# Fitting a minibinder to a helical patch on an SRPBCC protein

A tryptophan stands out from a helical patch on the target, an SRPBCC family protein from Rhodobacterales, with phenylalanines, methionines and arginines as neighbours. A 78-residue minibinder met this patch with its N-terminal loop and its first and third helices. All structures and outcomes here were predicted by a model, and none was measured.

Target sequence: MQIAKSIHVDAPVETVWRILAEEYADVGQWARAVQSSAPNPDAAPLTGASVGGRVCTASIGEVAETIREYDAANYQLAYEAHSKSMPFFVRGLHRRWKLNPLGGTTEVDLAFEADLMAPFGFLMGWMMRRQFETAINDTLADLKLYAETGKIHPDKAKALAA

Starting binder: DDDDEEFDDDTEPEDLDELIRIIRHTFRRLARLYPSLADEIRADGKRFVREVPHLSEEEFFARMMAYLEDLGEKIRRQ

A model of the two together, with the target as the first chain:
């Protein structure tokens, strides 16, 4: 299944790129879905990238994400997720980001792909799509708030303070 | 591929009859993929078909996810 979303962020493209890509391993500082995050030292960085991957703690458990595309000149970042906590029929999760400068602000494009084994895709795909869309929308809202204001969602701020 | 043309994994079933057809189709394919578990899988599919008219979407999703997790453990032991 594939999900594509676009949002407008009232911040310069370099601000959004810094948060998403240069500070890739710091996603736990602003995203509600990521309780904590750190660089993955076992992933070799691509040219231009500060890290090759990250390890995140989420509600489903530990998720390792590996960068597969890194293009700072064109503001493109892609990575795939791996977790022992994913259902056995989930074969892959992929995210691709593209940032488009708009005269001092940014259009953020996110393409998400979930590769489900065929018989389970028919049964579960439409409900899993809604789950993924909700998580994606929350992450985009958190990015927008953080990039525009430096603030984070109140539930995230409470969780970090605990 | 030909088995997949009847159903789209991105589209919500239009009604209960379509959902029941998807459940039956999926469980037949699962039984073929895992022959050592086939009798159990077929019985579980019949149970879901009987139960699904009485479940909300959220209840159906939760029960199916729990079922598939348990099935995944059994498959790993094969």
């Amino acid at each position: 299944m594939q999900i594509a979303k676009s949002i407008h962020v009232d911040a310069p493209v370099e601000t959004v790129w810094r948060i998403l890509a240069e500070e890739y391993a710091d996603v736990g500082q602003w995203a509600r879905a990521v309780q904590s995050s750190a660089p993955n030292p076992d992933a070799a960085p691509l040219t231009g990238a500060s890290v090759g991957g990250r390890v995140c703690t989420a509600s489903i458990g530990e998720v390792a994400e590996t960068i597969r595309e890194y293009d700072a000149a064109n503001y493109q970042l892609a990575y795939e997720a791996h977790s022992k906590s994913m259902p056995f029929f989930v074969r892959g999760l992929h995210r691709r980001w593209k940032l488009n400068p708009l005269g001092g602000t940014t259009e953020v494009d996110l393409a998400f792909e979930a590769d489900l084994m065929a018989p389970f895709g028919f049964l579960m795909g439409w409900m899993m799509r809604r789950q993924f869309e909700t998580a994606i929308n929350d992450t985009l809202a958190d990015l927008k708030l953080y990039a525009e204001t430096g603030k984070i969602h109140p539930d995230k701020a409470k969780a970090l303070a605990a | 591929d030909d088995d997949d043309e009847e159903f789209d994994d991105d589209t919500e079933p239009e009604d209960l009859d379509e959902l029941i057809r998807i459940i039956r189709h999926t469980f037949r394919r699962l039984a073929r993929l895992y022959p050592s578990l086939a009798d159990e899988i077929r019985a579980d599919g019949k149970r879901f078909v009987r139960e699904v008219p009485h479940l909300s979407e959220e209840e159906f999703f939760a029960r199916m996810m729990a079922y598939l997790e348990d099935l995944g453990e059994k498959i790993r032991r094969q």

Each mutant was built from the best binder so far, called the parent, and compared with it. Replacements were always in the binder.

## Around the target's aromatic and methionine side chains

Expected effect on affinity of Phe7→Tyr: none. Both rings, on the binder's loop, rested against target Phe122, so the added hydroxyl apparently offered little. The parent kept Phe7.

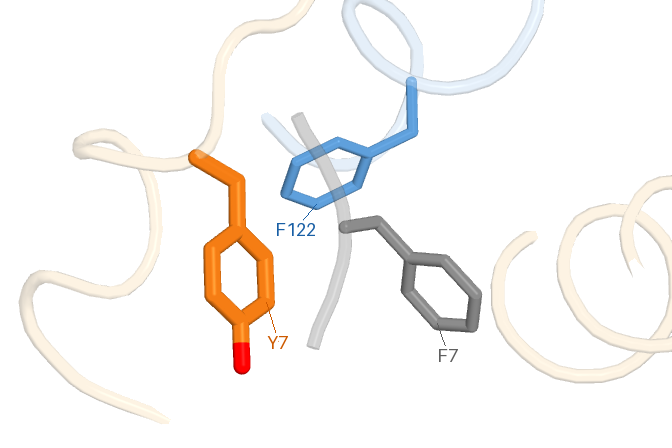
Phe7→Tyr beside target Phe122, with the old binder laid onto the new pose; close-ups show the old side chain gray, the new one orange and target residues blue. Each close-up shows one of several predicted models, with close polar atoms joined by dashes; some don't hold up in repeat predictions, and the text doesn't count them.

Per the model, Asp4→Trp + Phe61→Trp + Ile75→Trp probably lowered affinity, and the parent stayed. Loop residue Asp4 had touched target Phe122. On helix 3, Phe61 had nestled among target Met124, Met127, Met128 and Gln131, while Ile75 met target Phe88. The mutant could not be placed reliably, so crowding by the bulky indoles is only a guess.

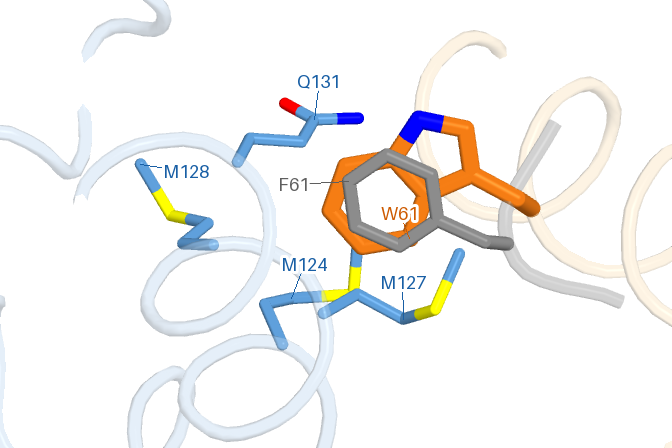
Phe61→Trp with target Met124, Met127, Met128 and Gln131.

With Leu30→Lys + Glu57→Asn, affinity was predicted to fall steeply, and the pair was dropped. Leu30 on helix 1 had lain against target Phe120, while Glu57 on helix 3 touched target Trp126 and formed a salt bridge with target Arg130. No dependable pose emerged. Putting a charge beside a nonpolar ring, removing an ion pair, or both could have been responsible.

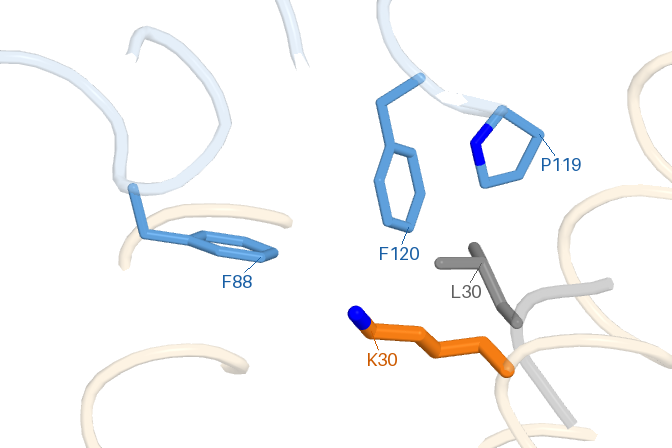
Leu30→Lys with target Phe88, Pro119 and Phe120.

The computed effect of Leu33→Phe + Phe60→Met on affinity was detrimental. Leu33 on helix 1 had contacted target Pro119, and Phe60 on helix 3 target Met127. Both positions stayed hydrophobic, suggesting a problem of shape, but the mutant's placement was too uncertain to tell. Neither replacement was kept.

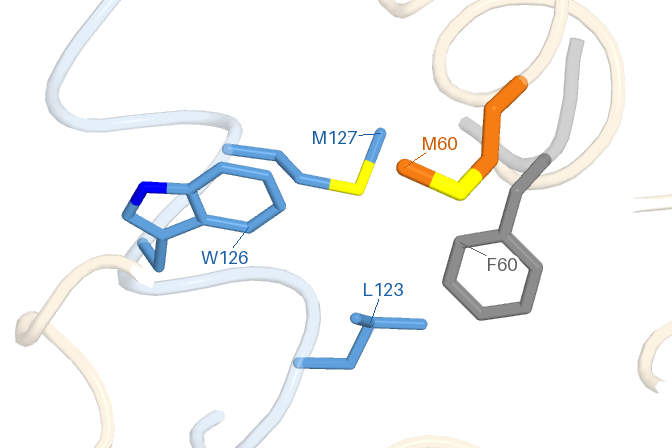
Phe60→Met with target Leu123, Trp126 and Met127.

## Along helix 1

According to the model, Ile22→Leu probably did not alter affinity. Either isomer lay against target Phe122 and Leu123, so this spot seemed indifferent to where the side chain branched. Ile22 remained.

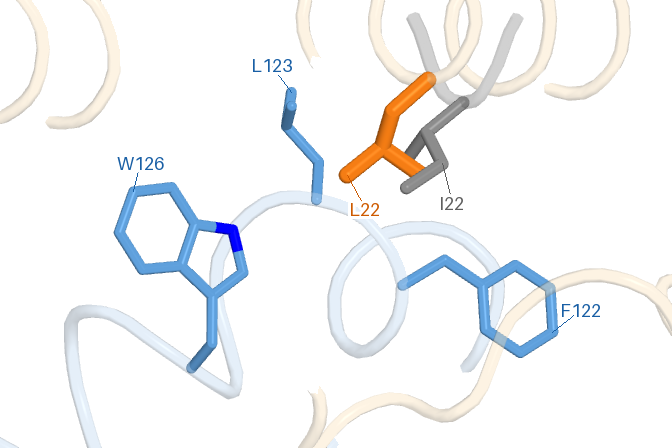
Ile22→Leu with target Phe122, Leu123 and Trp126.

With Leu30→Ile, affinity was expected to increase. Isoleucine kept the contact with target Phe120 and also reached target Pro119, although binder Asp9 lost touch with target Phe122. Broader coverage of the two nonpolar rings may explain the gain. This mutant became the parent.

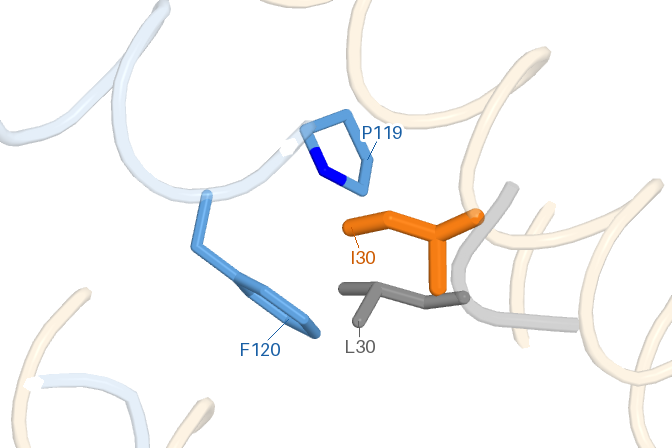
Leu30→Ile with target Pro119 and Phe120.

Predicted effect on affinity of Leu33→Pro + Leu71→Ile: strongly detrimental. Leu33 had leaned on target Pro119, whereas Leu71 on helix 3 had no consistent partner on the target. Proline lacks the backbone NH used in helical hydrogen bonds and may have distorted helix 1, though there was no trustworthy pose to check. Both replacements were discarded.

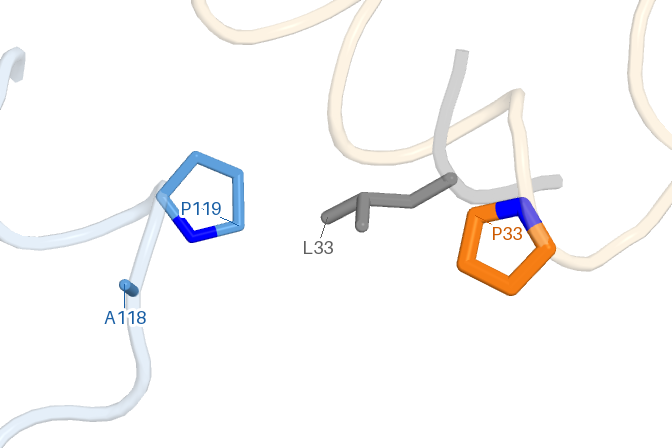
Leu33→Pro with target Ala118 and Pro119.

Per the model, Asp8→Thr + Leu33→Lys probably boosted affinity. Loop position 8 only grazed target Gly121 and Phe122, before and after. Lys33 traded packing against target Pro119 for a hydrogen bond to the backbone of target Ala118, whose carbonyl is a natural partner for an amine. Binder Asp10 and Arg29 also gained packing against target Arg129 and Phe122, respectively. Both replacements were carried forward, their separate contributions unknown.

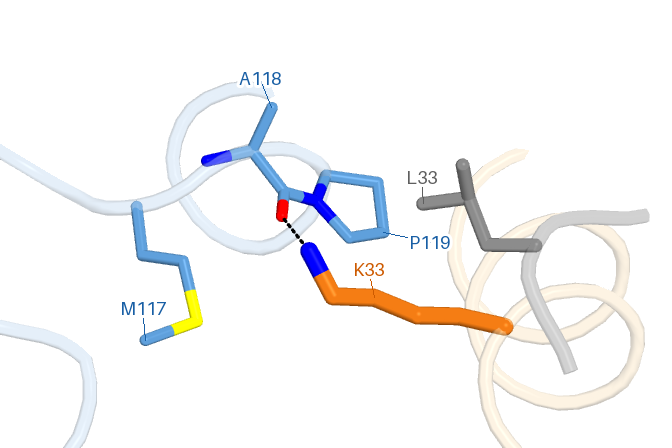
Leu33→Lys with target Met117, Ala118 and Pro119.

## Where the loop and helices surround target Trp126

With Glu12→Val + Met64→Ile, affinity was predicted to rise, and both entered the parent. In the loop, Glu12 had rested on target Trp126 and paired with target Arg130, whereas valine merely brushed the tryptophan. On helix 3, Ile64 kept methionine's contacts with target Leu123 and Met124 and added target Met127. That hydrophobic fit may have outweighed the lost salt bridge and binder Asp10's lost packing against target Met1 and Arg129.

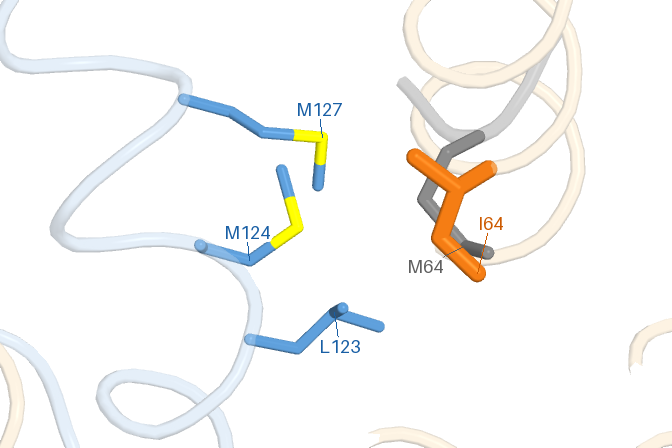
Met64→Ile with target Leu123, Met124 and Met127.

The modelled effect of Asp9→Ala + Leu71→Phe on affinity was detrimental, so the parent stood. In the loop, Ala9 kept target Gly121, lost target Met1 and made a backbone hydrogen bond with target Trp126. Phe71 settled against target Phe88 and Phe120, where leucine had only skimmed the latter. However, binder Lys33 lost its hydrogen bond, and the added aromatic packing apparently did not repay the losses.

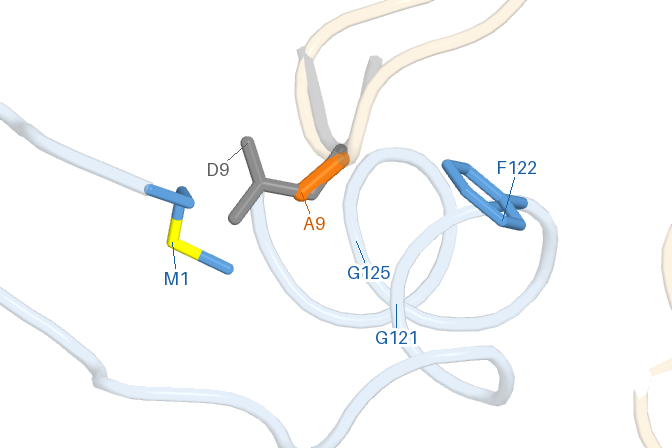
Asp9→Ala with target Met1, Gly121, Phe122 and Gly125.

The model indicated that Arg29→Val + Ile30→Leu + Phe60→Trp probably raised affinity. On helix 1, Val29 kept target Pro119 but released target Phe122, and the restored Leu30 touched target Pro119 and Phe120 as isoleucine had. Phe60 had contacted target Leu123 and Met127. Trp60 instead lay against target Leu123 and Trp126 and hydrogen-bonded to that leucine's backbone, as an indole can and a phenyl ring cannot. This bond plausibly helped, but contacts also shifted at binder positions 9, 22, 26 and 33, and no replacement could be credited alone. All three were retained.

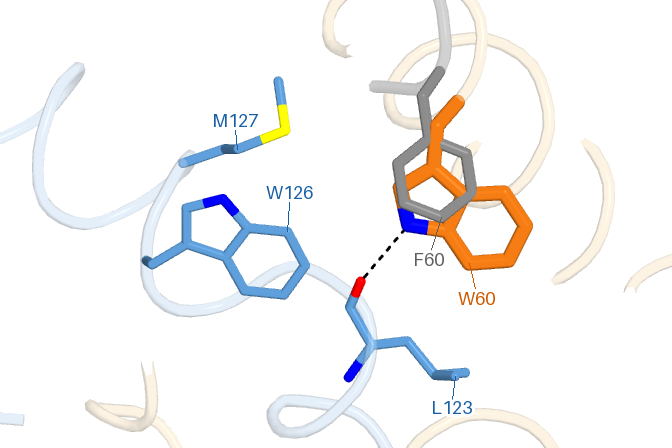
Phe60→Trp with target Leu123, Trp126 and Met127.

## The polar contacts at target Ala118 and Arg130

In the case of Lys33→Val + Glu57→Thr, affinity was expected to decrease sharply, and neither was adopted. Lys33 had bonded to the backbone of target Ala118. Glu57 had hydrogen-bonded to target Trp126, touched target Met127 and paired with target Arg130. The pose was unresolved, but the shorter, uncharged side chains presumably could not reproduce those interactions.

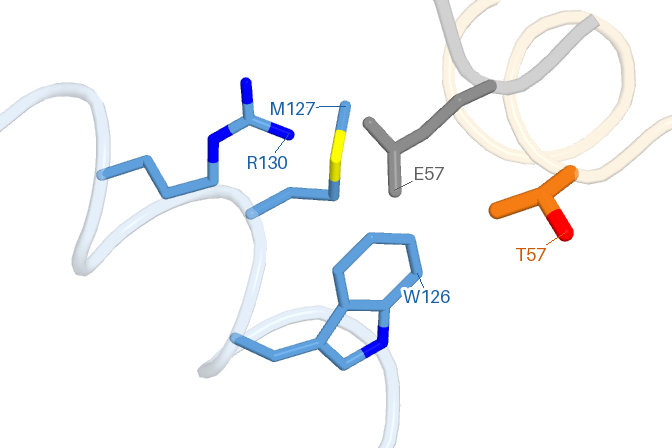
Glu57→Thr with target Trp126, Met127 and Arg130.

Computed effect on affinity of Phe27→Trp + Glu57→Asp: severely detrimental. Either ring at position 27 on helix 1 met target Leu123. Asp57 touched target Trp126 and Met127 but made neither the hydrogen bond nor the salt bridge, suggesting that the same charge on a shorter arm fell short. Binder Lys33 also lost its bond, although some nonpolar contacts appeared elsewhere. The parent was unchanged.

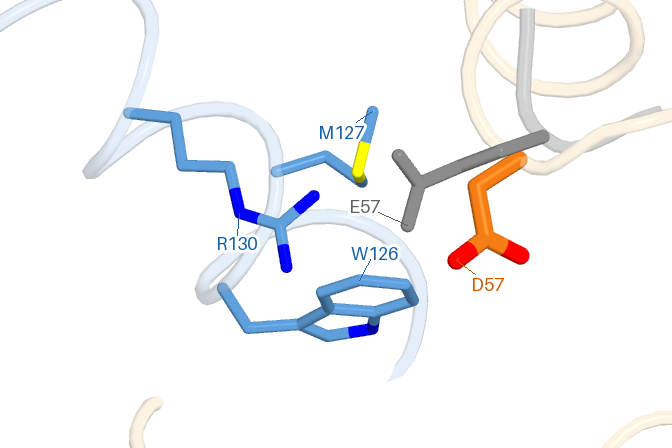
Glu57→Asp with target Trp126, Met127 and Arg130.

## Across the target helix from Phe122 to Arg130

Per the model, Ile22→Leu + Trp60→Leu probably weakened binding greatly, and the pair was set aside. Leu22 touched target Leu123 as well as Phe122. Leu60 met only target Met127, giving up the backbone bond and the packing on target Leu123 and Trp126. Since Ile22→Leu had been neutral in an earlier parent, position 60 was the likelier cause.

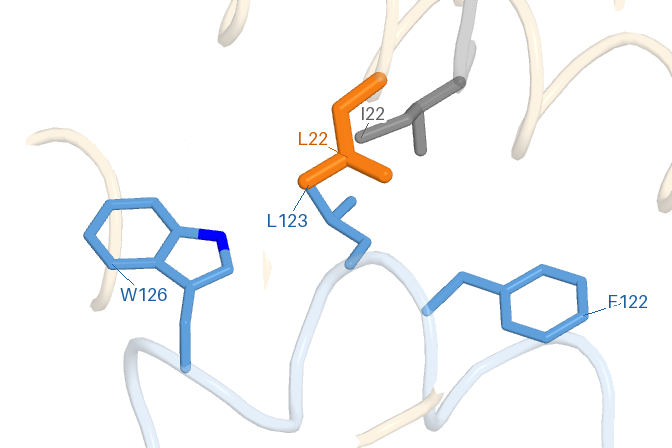
Ile22→Leu with target Phe122, Leu123 and Trp126.

With Thr8→Phe + Pro13→Leu, predicted affinity dropped markedly. Thr8 had lightly touched target Gly121 and Phe122, and Pro13 had sat against target Trp126. Proline stiffens loops and packs well on aromatic rings, so its loss may have mattered, but no clear pose supported that reading. The loop stayed as it was.

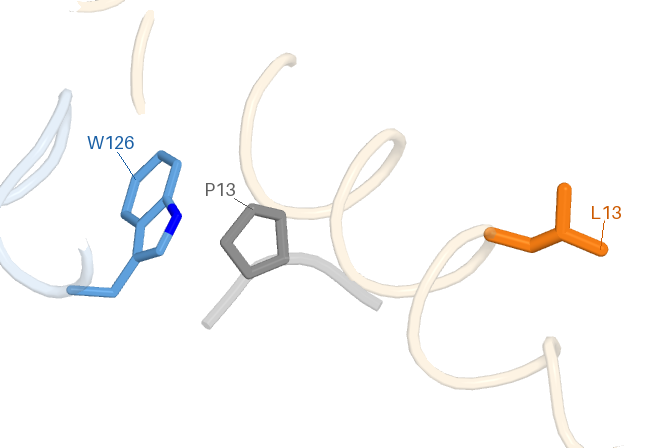
Pro13→Leu beside target Trp126, with the mutant laid onto the earlier design's pose.

The expected effect of Ile64→Leu on affinity was strongly detrimental, so Ile64 stayed. It had fitted against target Leu123 and Met124, whereas the mutant could not be positioned with confidence. Methionine had also been accommodated here, which suggests a difficulty with leucine's particular branching, though the contacts did not explain it.

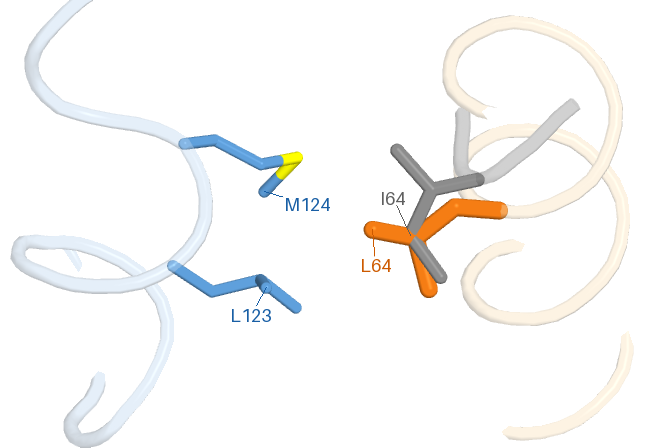
Ile64→Leu with target Leu123 and Met124.

According to the model, Phe7→Ala + Glu57→Leu + Gly72→Trp probably lowered affinity a great deal. Ala7 lost hold of target Phe122. Leu57 lay against target Trp126 and Met127 without glutamate's polar bonds, and binder Lys33 lost its hydrogen bond too. On helix 3, Trp72 reached target Phe88 and Met117, where glycine had only grazed the former. This and other new packing seemingly could not compensate, and the mutant was dropped.

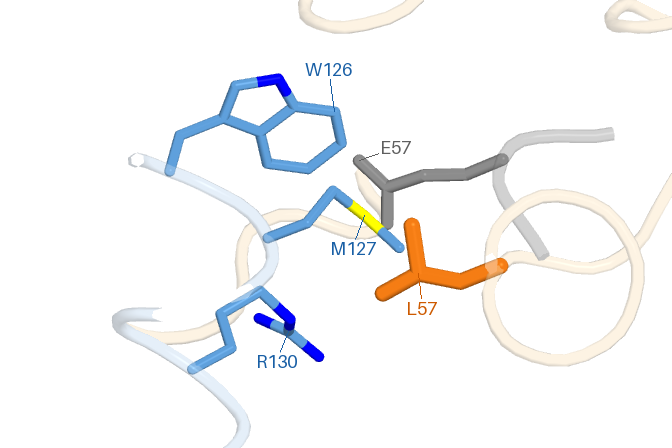
Glu57→Leu with target Trp126, Met127 and Arg130.

## The whole interface

The best design carried Asp8→Thr + Glu12→Val + Arg29→Val + Leu33→Lys + Phe60→Trp + Met64→Ile. It was predicted to bind far better than the starting binder, with a confidently modelled interface.

Final binder: DDDDEEFTDDTVPEDLDELIRIIRHTFRVLARKYPSLADEIRADGKRFVREVPHLSEEEWFARIMAYLEDLGEKIRRQ

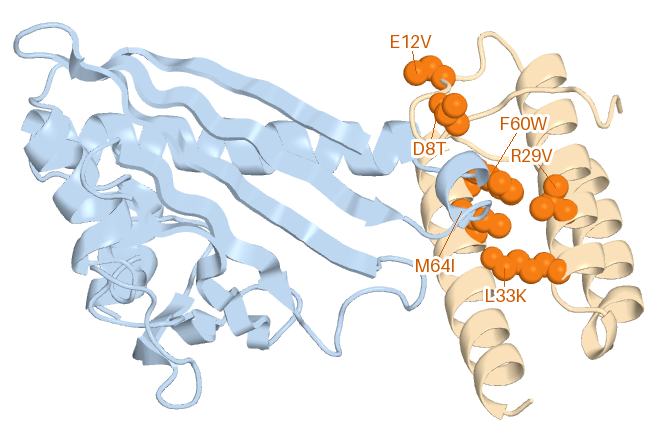
The final complex, with the target pale blue, the binder pale orange and side chains that differ from the start as orange spheres.

The predictions favor a closely shaped hydrophobic face. On the binder, that means Phe61 among the target's methionines, isoleucine at 64, leucine or isoleucine at 22 and 30, an aromatic ring at 7 and proline at 13. Nonpolar residues at 65, 68 and 75 cover the target loop from Pro87 to Phe89.

They also favor polar groups with enough reach: binder Glu57 for target Trp126 and Arg130, Trp60 for the backbone of target Leu123, and Lys33 for that of target Ala118. These positions were only changed alongside others, but every mutant lacking Glu57 was predicted to bind much more weakly. The predictions argue against leucine at 64 and, less directly, against proline at 33, lysine at 30, smaller nonaromatic residues at 60, and extra bulk gained at the cost of polar bonds.